Designing a minibinder against Amphritea lipoprotein NlpC

This site on Amphritea lipoprotein NlpC mixes exposed aliphatic and aromatic side chains with charged ones. A binder has to cover the greasy parts while compensating any polar groups it takes away from water. Nothing here is measured: the structures are predictions, and every outcome is inferred from them.

Target: MTKTIILMLILCLSGCAAQPQRIAQPEVMSAEGAEVRQRLLVQYQEWQGVPYRLGGTDKRGVDCSAFTQLTFREQLGVELPRTTVDQVKQGKQVSLALIKPGDLLFYRSSIKVRHVGIYLGEGQFLHASTSRGVMISELDNPYWVEHFWQARRPDL

Starting binder: QSLLFLYNRQDKIAQLRDSLEEDDLFSDEQIEQIMKIIKKEFKKAETEEELKELYKKTKKIIEELKEIARAQ

Backbone model:
Amino acid sequence: MTKTIILMLILCLSGCAAQPQRIAQPEVMSAEGAEVRQRLLVQYQEWQGVPYRLGGTDKRGVDCSAFTQLTFREQLGVELPRTTVDQVKQGKQVSLALIKPGDLLFYRSSIKVRHVGIYLGEGQFLHASTSRGVMISELDNPYWVEHFWQARRPDL
Amino acid sequence: QSLLFLYNRQDKIAQLRDSLEEDDLFSDEQIEQIMKIIKKEFKKAETEEELKELYKKTKKIIEELKEIARAQ
Repeated sequence: MTKTIILMLILCLSGCAAQPQRIAQPEVMSAEGAEVRQRLLVQYQEWQGVPYRLGGTDKRGVDCSAFTQLTFREQLGVELPRTTVDQVKQGKQVSLALIKPGDLLFYRSSIKVRHVGIYLGEGQFLHASTSRGVMISELDNPYWVEHFWQARRPDL
Repeated sequence: QSLLFLYNRQDKIAQLRDSLEEDDLFSDEQIEQIMKIIKKEFKKAETEEELKELYKKTKKIIEELKEIARAQ
């Protein structure tokens, strides 16, 4: 029947037998990116293991957005806003394919809970973890994959 | 599944959640229920093309749900 043949052709054409290939993007770290990574590693060495404290801003305890704010101020000479809600509005949104050291990673672990970390390069990010304090975490950790919200590039 | 694919999937899931949160049309409980379904369906996608098509379909459904919510 003509209508059945036409419907079958539409379904076959929409199936896209020759799927476009994923574009492989090399992860080449620029000299600027390597410099940012190095400064972030200095910050990690100075702050690692500092416990998490909601509202905290010092080495007795720090929260995620305060740690991001003080890190950018101390290592990069950039002032970020204090809260995660305002930090997520900074700069431009970037795809994970194009992230580089210094980009912010935002996570949403529950309806009202936001979290922020700083991409370090090499699939890693630096943050104040609610459970473990200041640490480096992996992007491929299933928990962080599951809770990913967006990445943003602040003006440096 | 590559790390990039996994994060592209989560990026699209996050965009759909942002759309549901716009204009205060749904309760937090409604959003969580809708997102549970979306996450389950998106984990079935195995290629970027499947992910792209699922995103388009889901975005259209979300816009229809928003229209229904606005009418109430």

The binder is helical and 72 residues long, so any higher residue number belongs to the target. Each variant is made from the parent, meaning the best design so far, and compared with it.

Variant 1. R17K, E32P and E49D come together. Binder Arg17 in helix 1 lies against the like-charged target Arg108, Glu32 in helix 2 touches target Ile111, and Glu49 in helix 3 has no steady contact. The variant ranks worse and cannot be placed reliably on the target. Proline may disrupt helix 2, though its effect is not isolated.

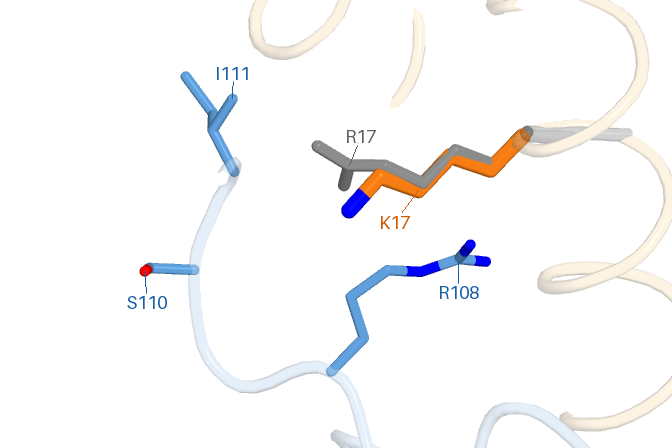
R17K overlaid on the parent's pose near target Arg108 and Ile111, with the old side chain gray, the new one orange and target residues blue. In every panel, a dashed line is a polar contact in that particular model; the discussion ignores those that don't recur across predictions.

Variant 2. L6Y, D28S and K39Q replace binder Leu6, which grazes target Val145, Asp28, which touches Ile111 and pairs with Lys112, and Lys39, which pairs with Glu146. This ranks worse, with an uncertain binding mode. Removing two salt bridges is a plausible cause.

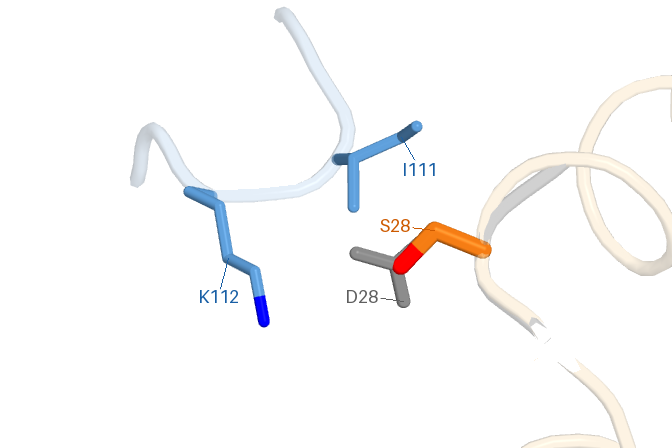
D28S overlaid on the parent's pose, beside target Ile111 and Lys112.

Variant 3. A14K acts alone on binder Ala14, whose methyl rests on target Trp149. The ranking is worse, and no dependable pose emerges. A long cation probably fits badly so close to the indole and to target Arg108.

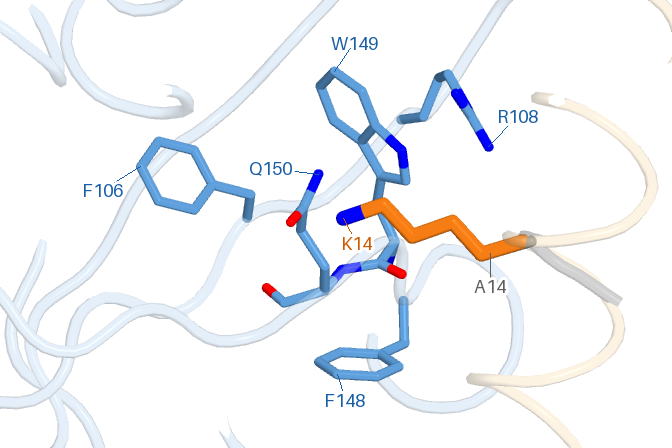
A14K overlaid on the parent's pose, near target Arg108 and Trp149.

Variant 4. L4W, D11W and R17Y put aromatics on helix 1. Binder Leu4 touches target Leu96 and Ala97, Asp11 skims Gln93, Phe148 and Trp149, and Arg17 faces Arg108. The variant ranks far better and becomes the parent. Trp4 contacts Leu96, Trp11 hydrogen-bonds to Gln93 and covers Phe148 and Gln150, and Tyr17 reaches Ile111. Added burial and relief of charge repulsion could both contribute.

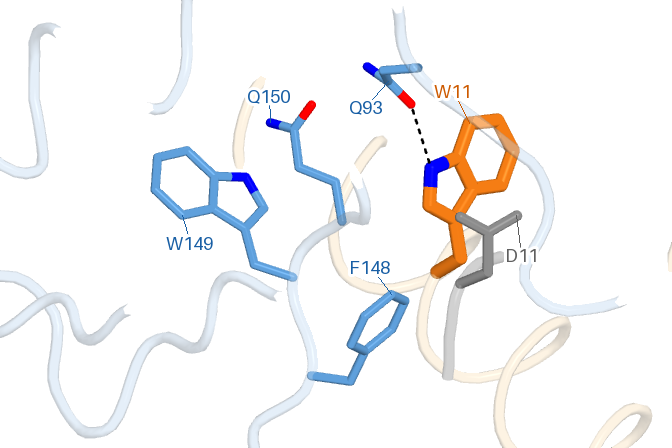
D11W among target Gln93, Phe148, Trp149 and Gln150.

Variant 5. W4L and W11N remove the binder tryptophans, one on target Leu96 and the other on Gln93, Phe148 and Gln150. The pair ranks better and is carried forward with Tyr17. In a shifted pose, Leu4 again touches Leu96 and Ala97, while Asn11 meets Phe148 and hydrogen-bonds to the Trp149 backbone. That bond may be worth more than bulk.

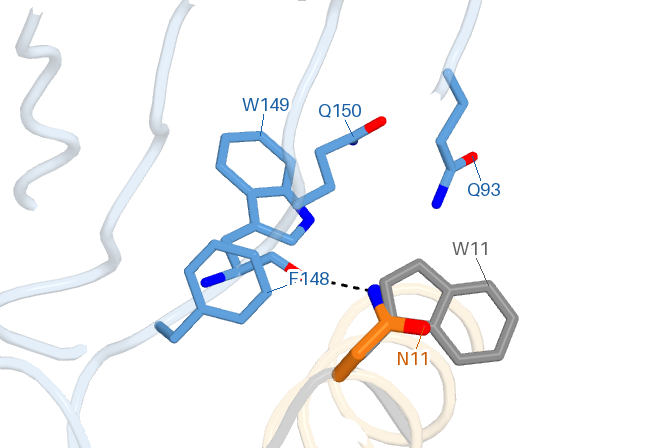
W11N near target Phe148 and Trp149, with the old binder overlaid on the new pose.

Variant 6. N11D swaps the binder amide beside target Phe148 and the Trp149 backbone for a carboxylate. It ranks far worse. Asp11 loses the hydrogen bond and only brushes Gln93 and Phe148. The two side chains are nearly the same size, so the likely costs are a missing donor and a charge that is hard to desolvate.

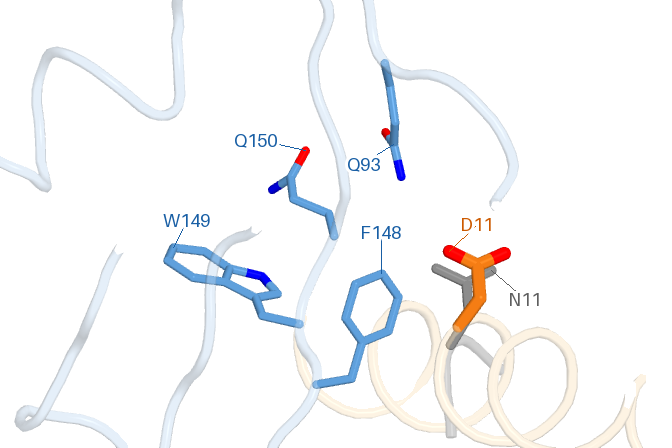
N11D beside target Gln93, Phe148 and Trp149.

Variant 7. Q10H and N11I change two binder residues that touch target Phe148, Gln10 bonding to the Glu146 backbone and Asn11 to that of Trp149. The result is far worse, without a trustworthy pose. Isoleucine's side chain cannot hydrogen-bond and histidine may lack glutamine's reach, so both links could be lost.

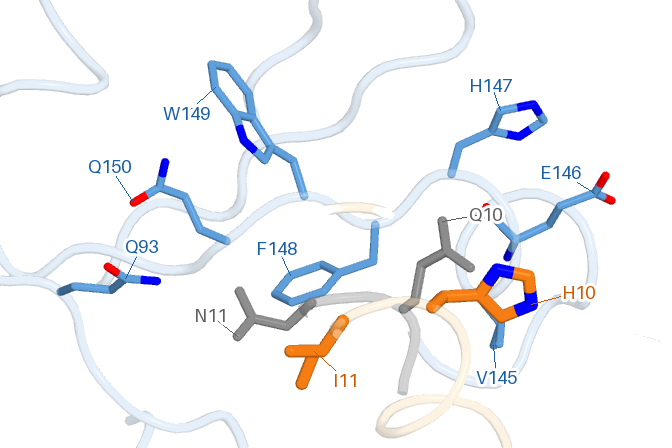
Q10H and N11I near target Glu146, Phe148 and Trp149.

Variant 8. The mutations are Y7W and E21A. Binder Tyr7 nestles among target Leu96, Leu139, Val145 and Phe148 and bonds to the Leu139 backbone, while Glu21 pairs with Arg108 and Arg114. This variant ranks far worse, and its placement is unresolved. The indole may be too large for the pocket, but the deleted salt bridges could also matter.

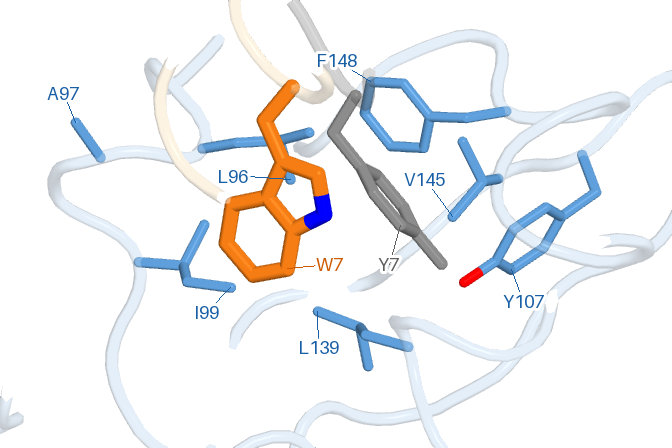
Y7W among target Leu96, Leu139, Val145 and Phe148.

Variant 9. Y17E and Q72W alter binder Tyr17, which lies on target Arg108 and Ile111, and the terminal Gln72, which grazes target Met1. The ranking is essentially unchanged, so the parent stays. Glu17 forms a salt bridge with Arg108, and Trp72 rests on target Met1. The new ion pair may merely offset lost packing.

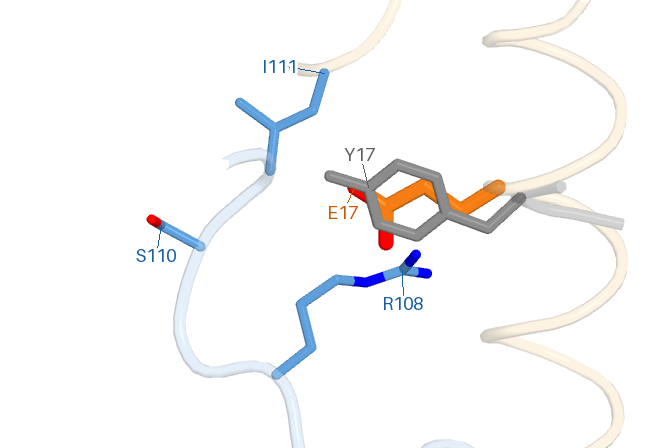
Y17E beside target Arg108, Ser110 and Ile111.

Variant 10. A14I enlarges the binder's methyl contact with target Trp149. It comes out far worse. Ile14 touches both Arg108 and Trp149, but binder Asp18 loses its packing against Trp149. Together with the lysine result, this suggests that position 14 has little room to spare.

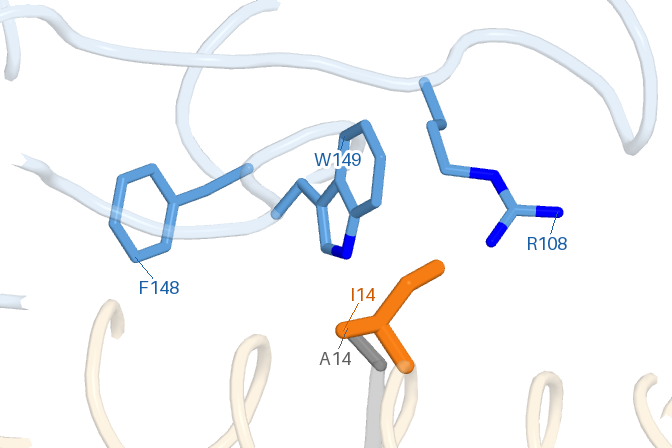
A14I near target Arg108, Phe148 and Trp149.

Variant 11. Y17M exchanges the binder ring on target Arg108 and Ile111 for a flexible thioether. The variant ranks better and takes over as parent. The pose shifts, and Met17 makes only glancing contact with Arg108, so its contacts do not explain the gain.

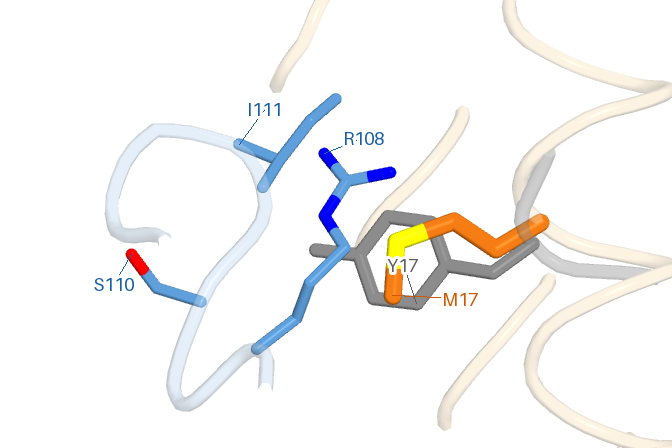
Y17M beside target Arg108, Ser110 and Ile111.

Variant 12. L3Y, Y7I and D18L span helix 1. Binder Leu3 touches target Leu139 and Asp140, Tyr7 fills its pocket, and Asp18 pairs with Arg108 and hydrogen-bonds to Trp149. The combination ranks far worse and yields no reliable pose. Losing the polar anchors at 7 and 18 is a reasonable explanation, though the mutations cannot be separated.

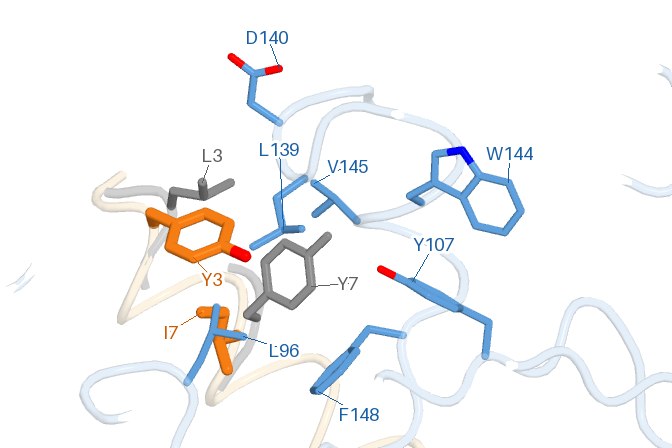
Y7I and L3Y overlaid on the parent's pose, near target Leu96, Leu139, Asp140 and Phe148.

Variant 13. N11L, M17R and K52E replace binder Asn11 on target Phe148 and the Trp149 backbone, Met17 at the edge of Arg108, and Lys52, which has no steady contact. They rank worse. In the shifted pose, Leu11 touches Phe148 and Gln150 without the backbone bond, and Arg17 puts positive charge near Arg108 again. Either could be responsible.

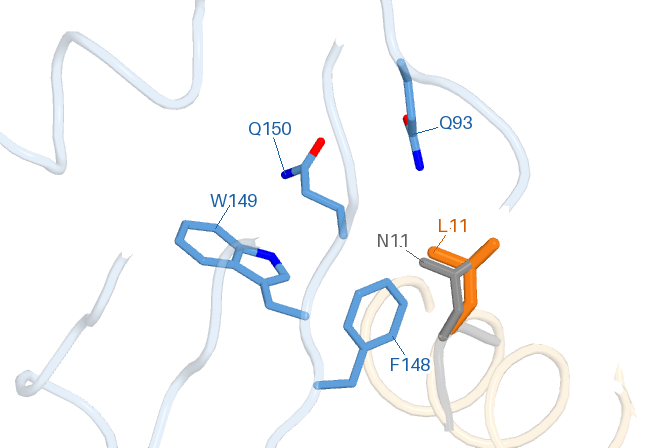
N11L near target Phe148, Trp149 and Gln150, with the old binder overlaid on the new pose.

Variant 14. Y7M, M17S and E21Y change the binder's pocket residue Tyr7, the lightly engaged Met17, and Glu21, which now pairs with target Arg108 and touches Ile111. The ranking is far worse. The pose moves, and Met7 keeps Leu96, Leu139 and Phe148 but loses Val145 and the backbone bond. Ser17 grazes Arg108, and Tyr21 keeps only Ile111. Nonpolar contact alone seems a poor substitute for the lost interactions.

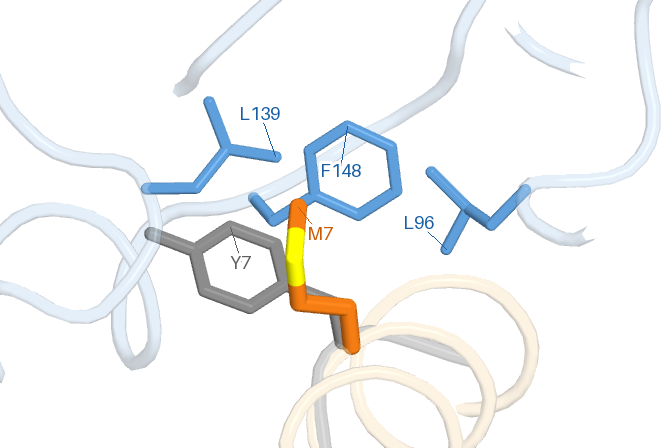
Y7M among target Leu96, Leu139 and Phe148, with the old binder overlaid on the new pose.

Variant 15. Y7D and D28Q affect binder Tyr7, in the pocket by target Leu139, and Asp28, on Ile111 and Lys112. This ranks far worse, leaving the binding mode undefined. A carboxylate in a hydrophobic pocket is probably costly, and glutamine cannot keep the salt bridge.

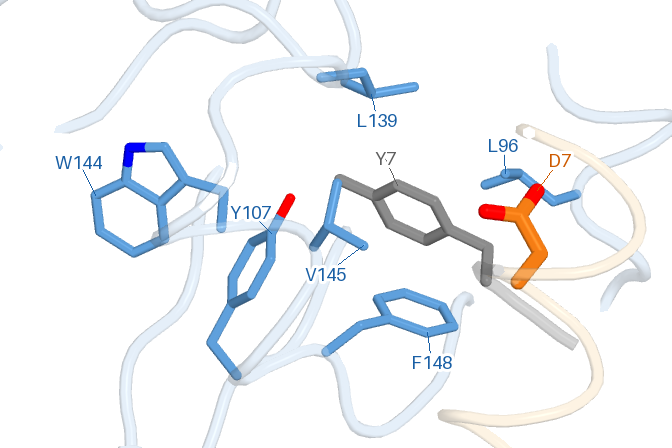
Y7D overlaid on the parent's pose, among target Leu96, Leu139, Val145 and Phe148.

Variant 16. D18M alone replaces binder Asp18, which pairs with target Arg108 and both touches and hydrogen-bonds to Trp149. The variant ranks worse. Met18 still lies against Trp149 but makes neither polar interaction, which suggests that the carboxylate contributes more than shape.

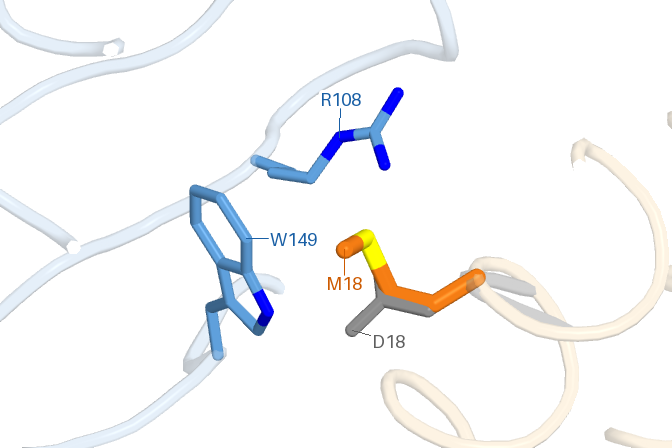
D18M beside target Arg108 and Trp149.

Variant 17. Y7F, E21R and E32R remove the binder hydroxyl that bonds to target Leu139 and reverse the charges of two glutamates on Ile111, of which Glu21 also pairs with Arg108. The outcome is far worse, with no convincing pose. The arginines may be repelled by target Arg108, Lys112 and Arg114, so the hydroxyl's own value remains unknown.

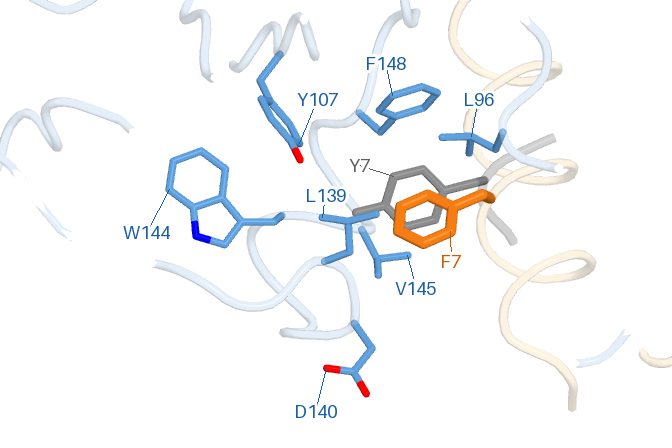
Y7F among target Leu96, Leu139, Val145 and Phe148.

Variant 18. L6I and E21L change binder Leu6, now against target Val145, and Glu21, on Arg108 and Ile111. The variant ranks about level with the parent, which is retained. Both new side chains make only slight contact, but the pose shifts so that binder Met17 reaches Ile111 and Lys43 pairs with Glu146. These gains may compensate for the lost salt bridge.

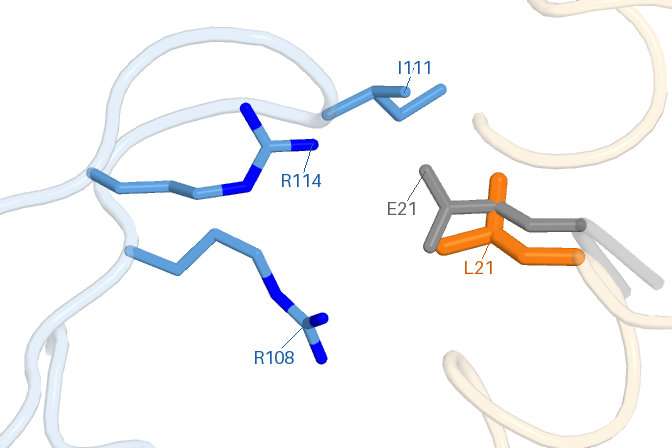
E21L near target Arg108, Ile111 and Arg114.

The best design overall is variant 11, which differs from the start only by D11N and R17M. It ranks far better than the start, and its interface is predicted with confidence.

Final binder: QSLLFLYNRQNKIAQLMDSLEEDDLFSDEQIEQIMKIIKKEFKKAETEEELKELYKKTKKIIEELKEIARAQ

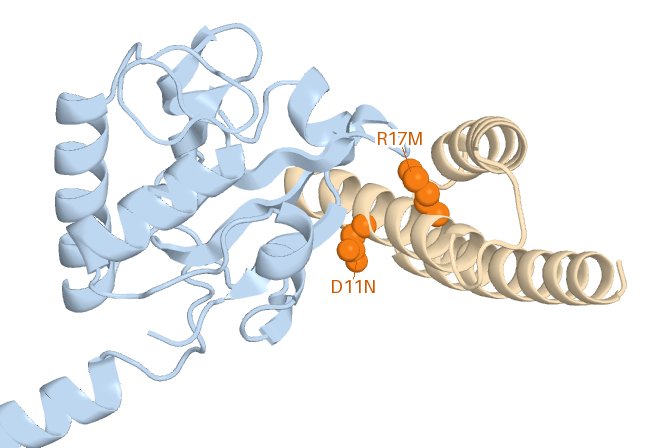
The final complex, with the target pale blue, the binder pale orange and the side chains from D11N and R17M as orange spheres.

The predictions favor a helix that combines hydrophobic packing with hydrogen bonds to the target's backbone. Binder Leu3, Leu4 and Leu6 surround Tyr7, which occupies the pocket of target Leu96, Leu139, Val145 and Phe148. Every variant replacing Tyr7 ranks far worse, although each carries other mutations too. Binder Gln10 and Asn11 supply amides to the backbone of target Glu146 and Trp149. Single mutations support asparagine over aspartate at 11, a small alanine at 14, methionine over tyrosine at 17, and an aspartate at 18 to engage target Arg108 and Trp149.

Binder Asp28, Ile31 and Glu32 cover target Ile111 from helix 2, with Asp28 also pairing with Lys112, while the Glu21 salt bridge appears replaceable. For better predicted binding, avoid bulk at 14 and a carboxylate at 11. On less direct evidence, also avoid proline in helix 2 and positive charges facing the target's basic patch around Arg108.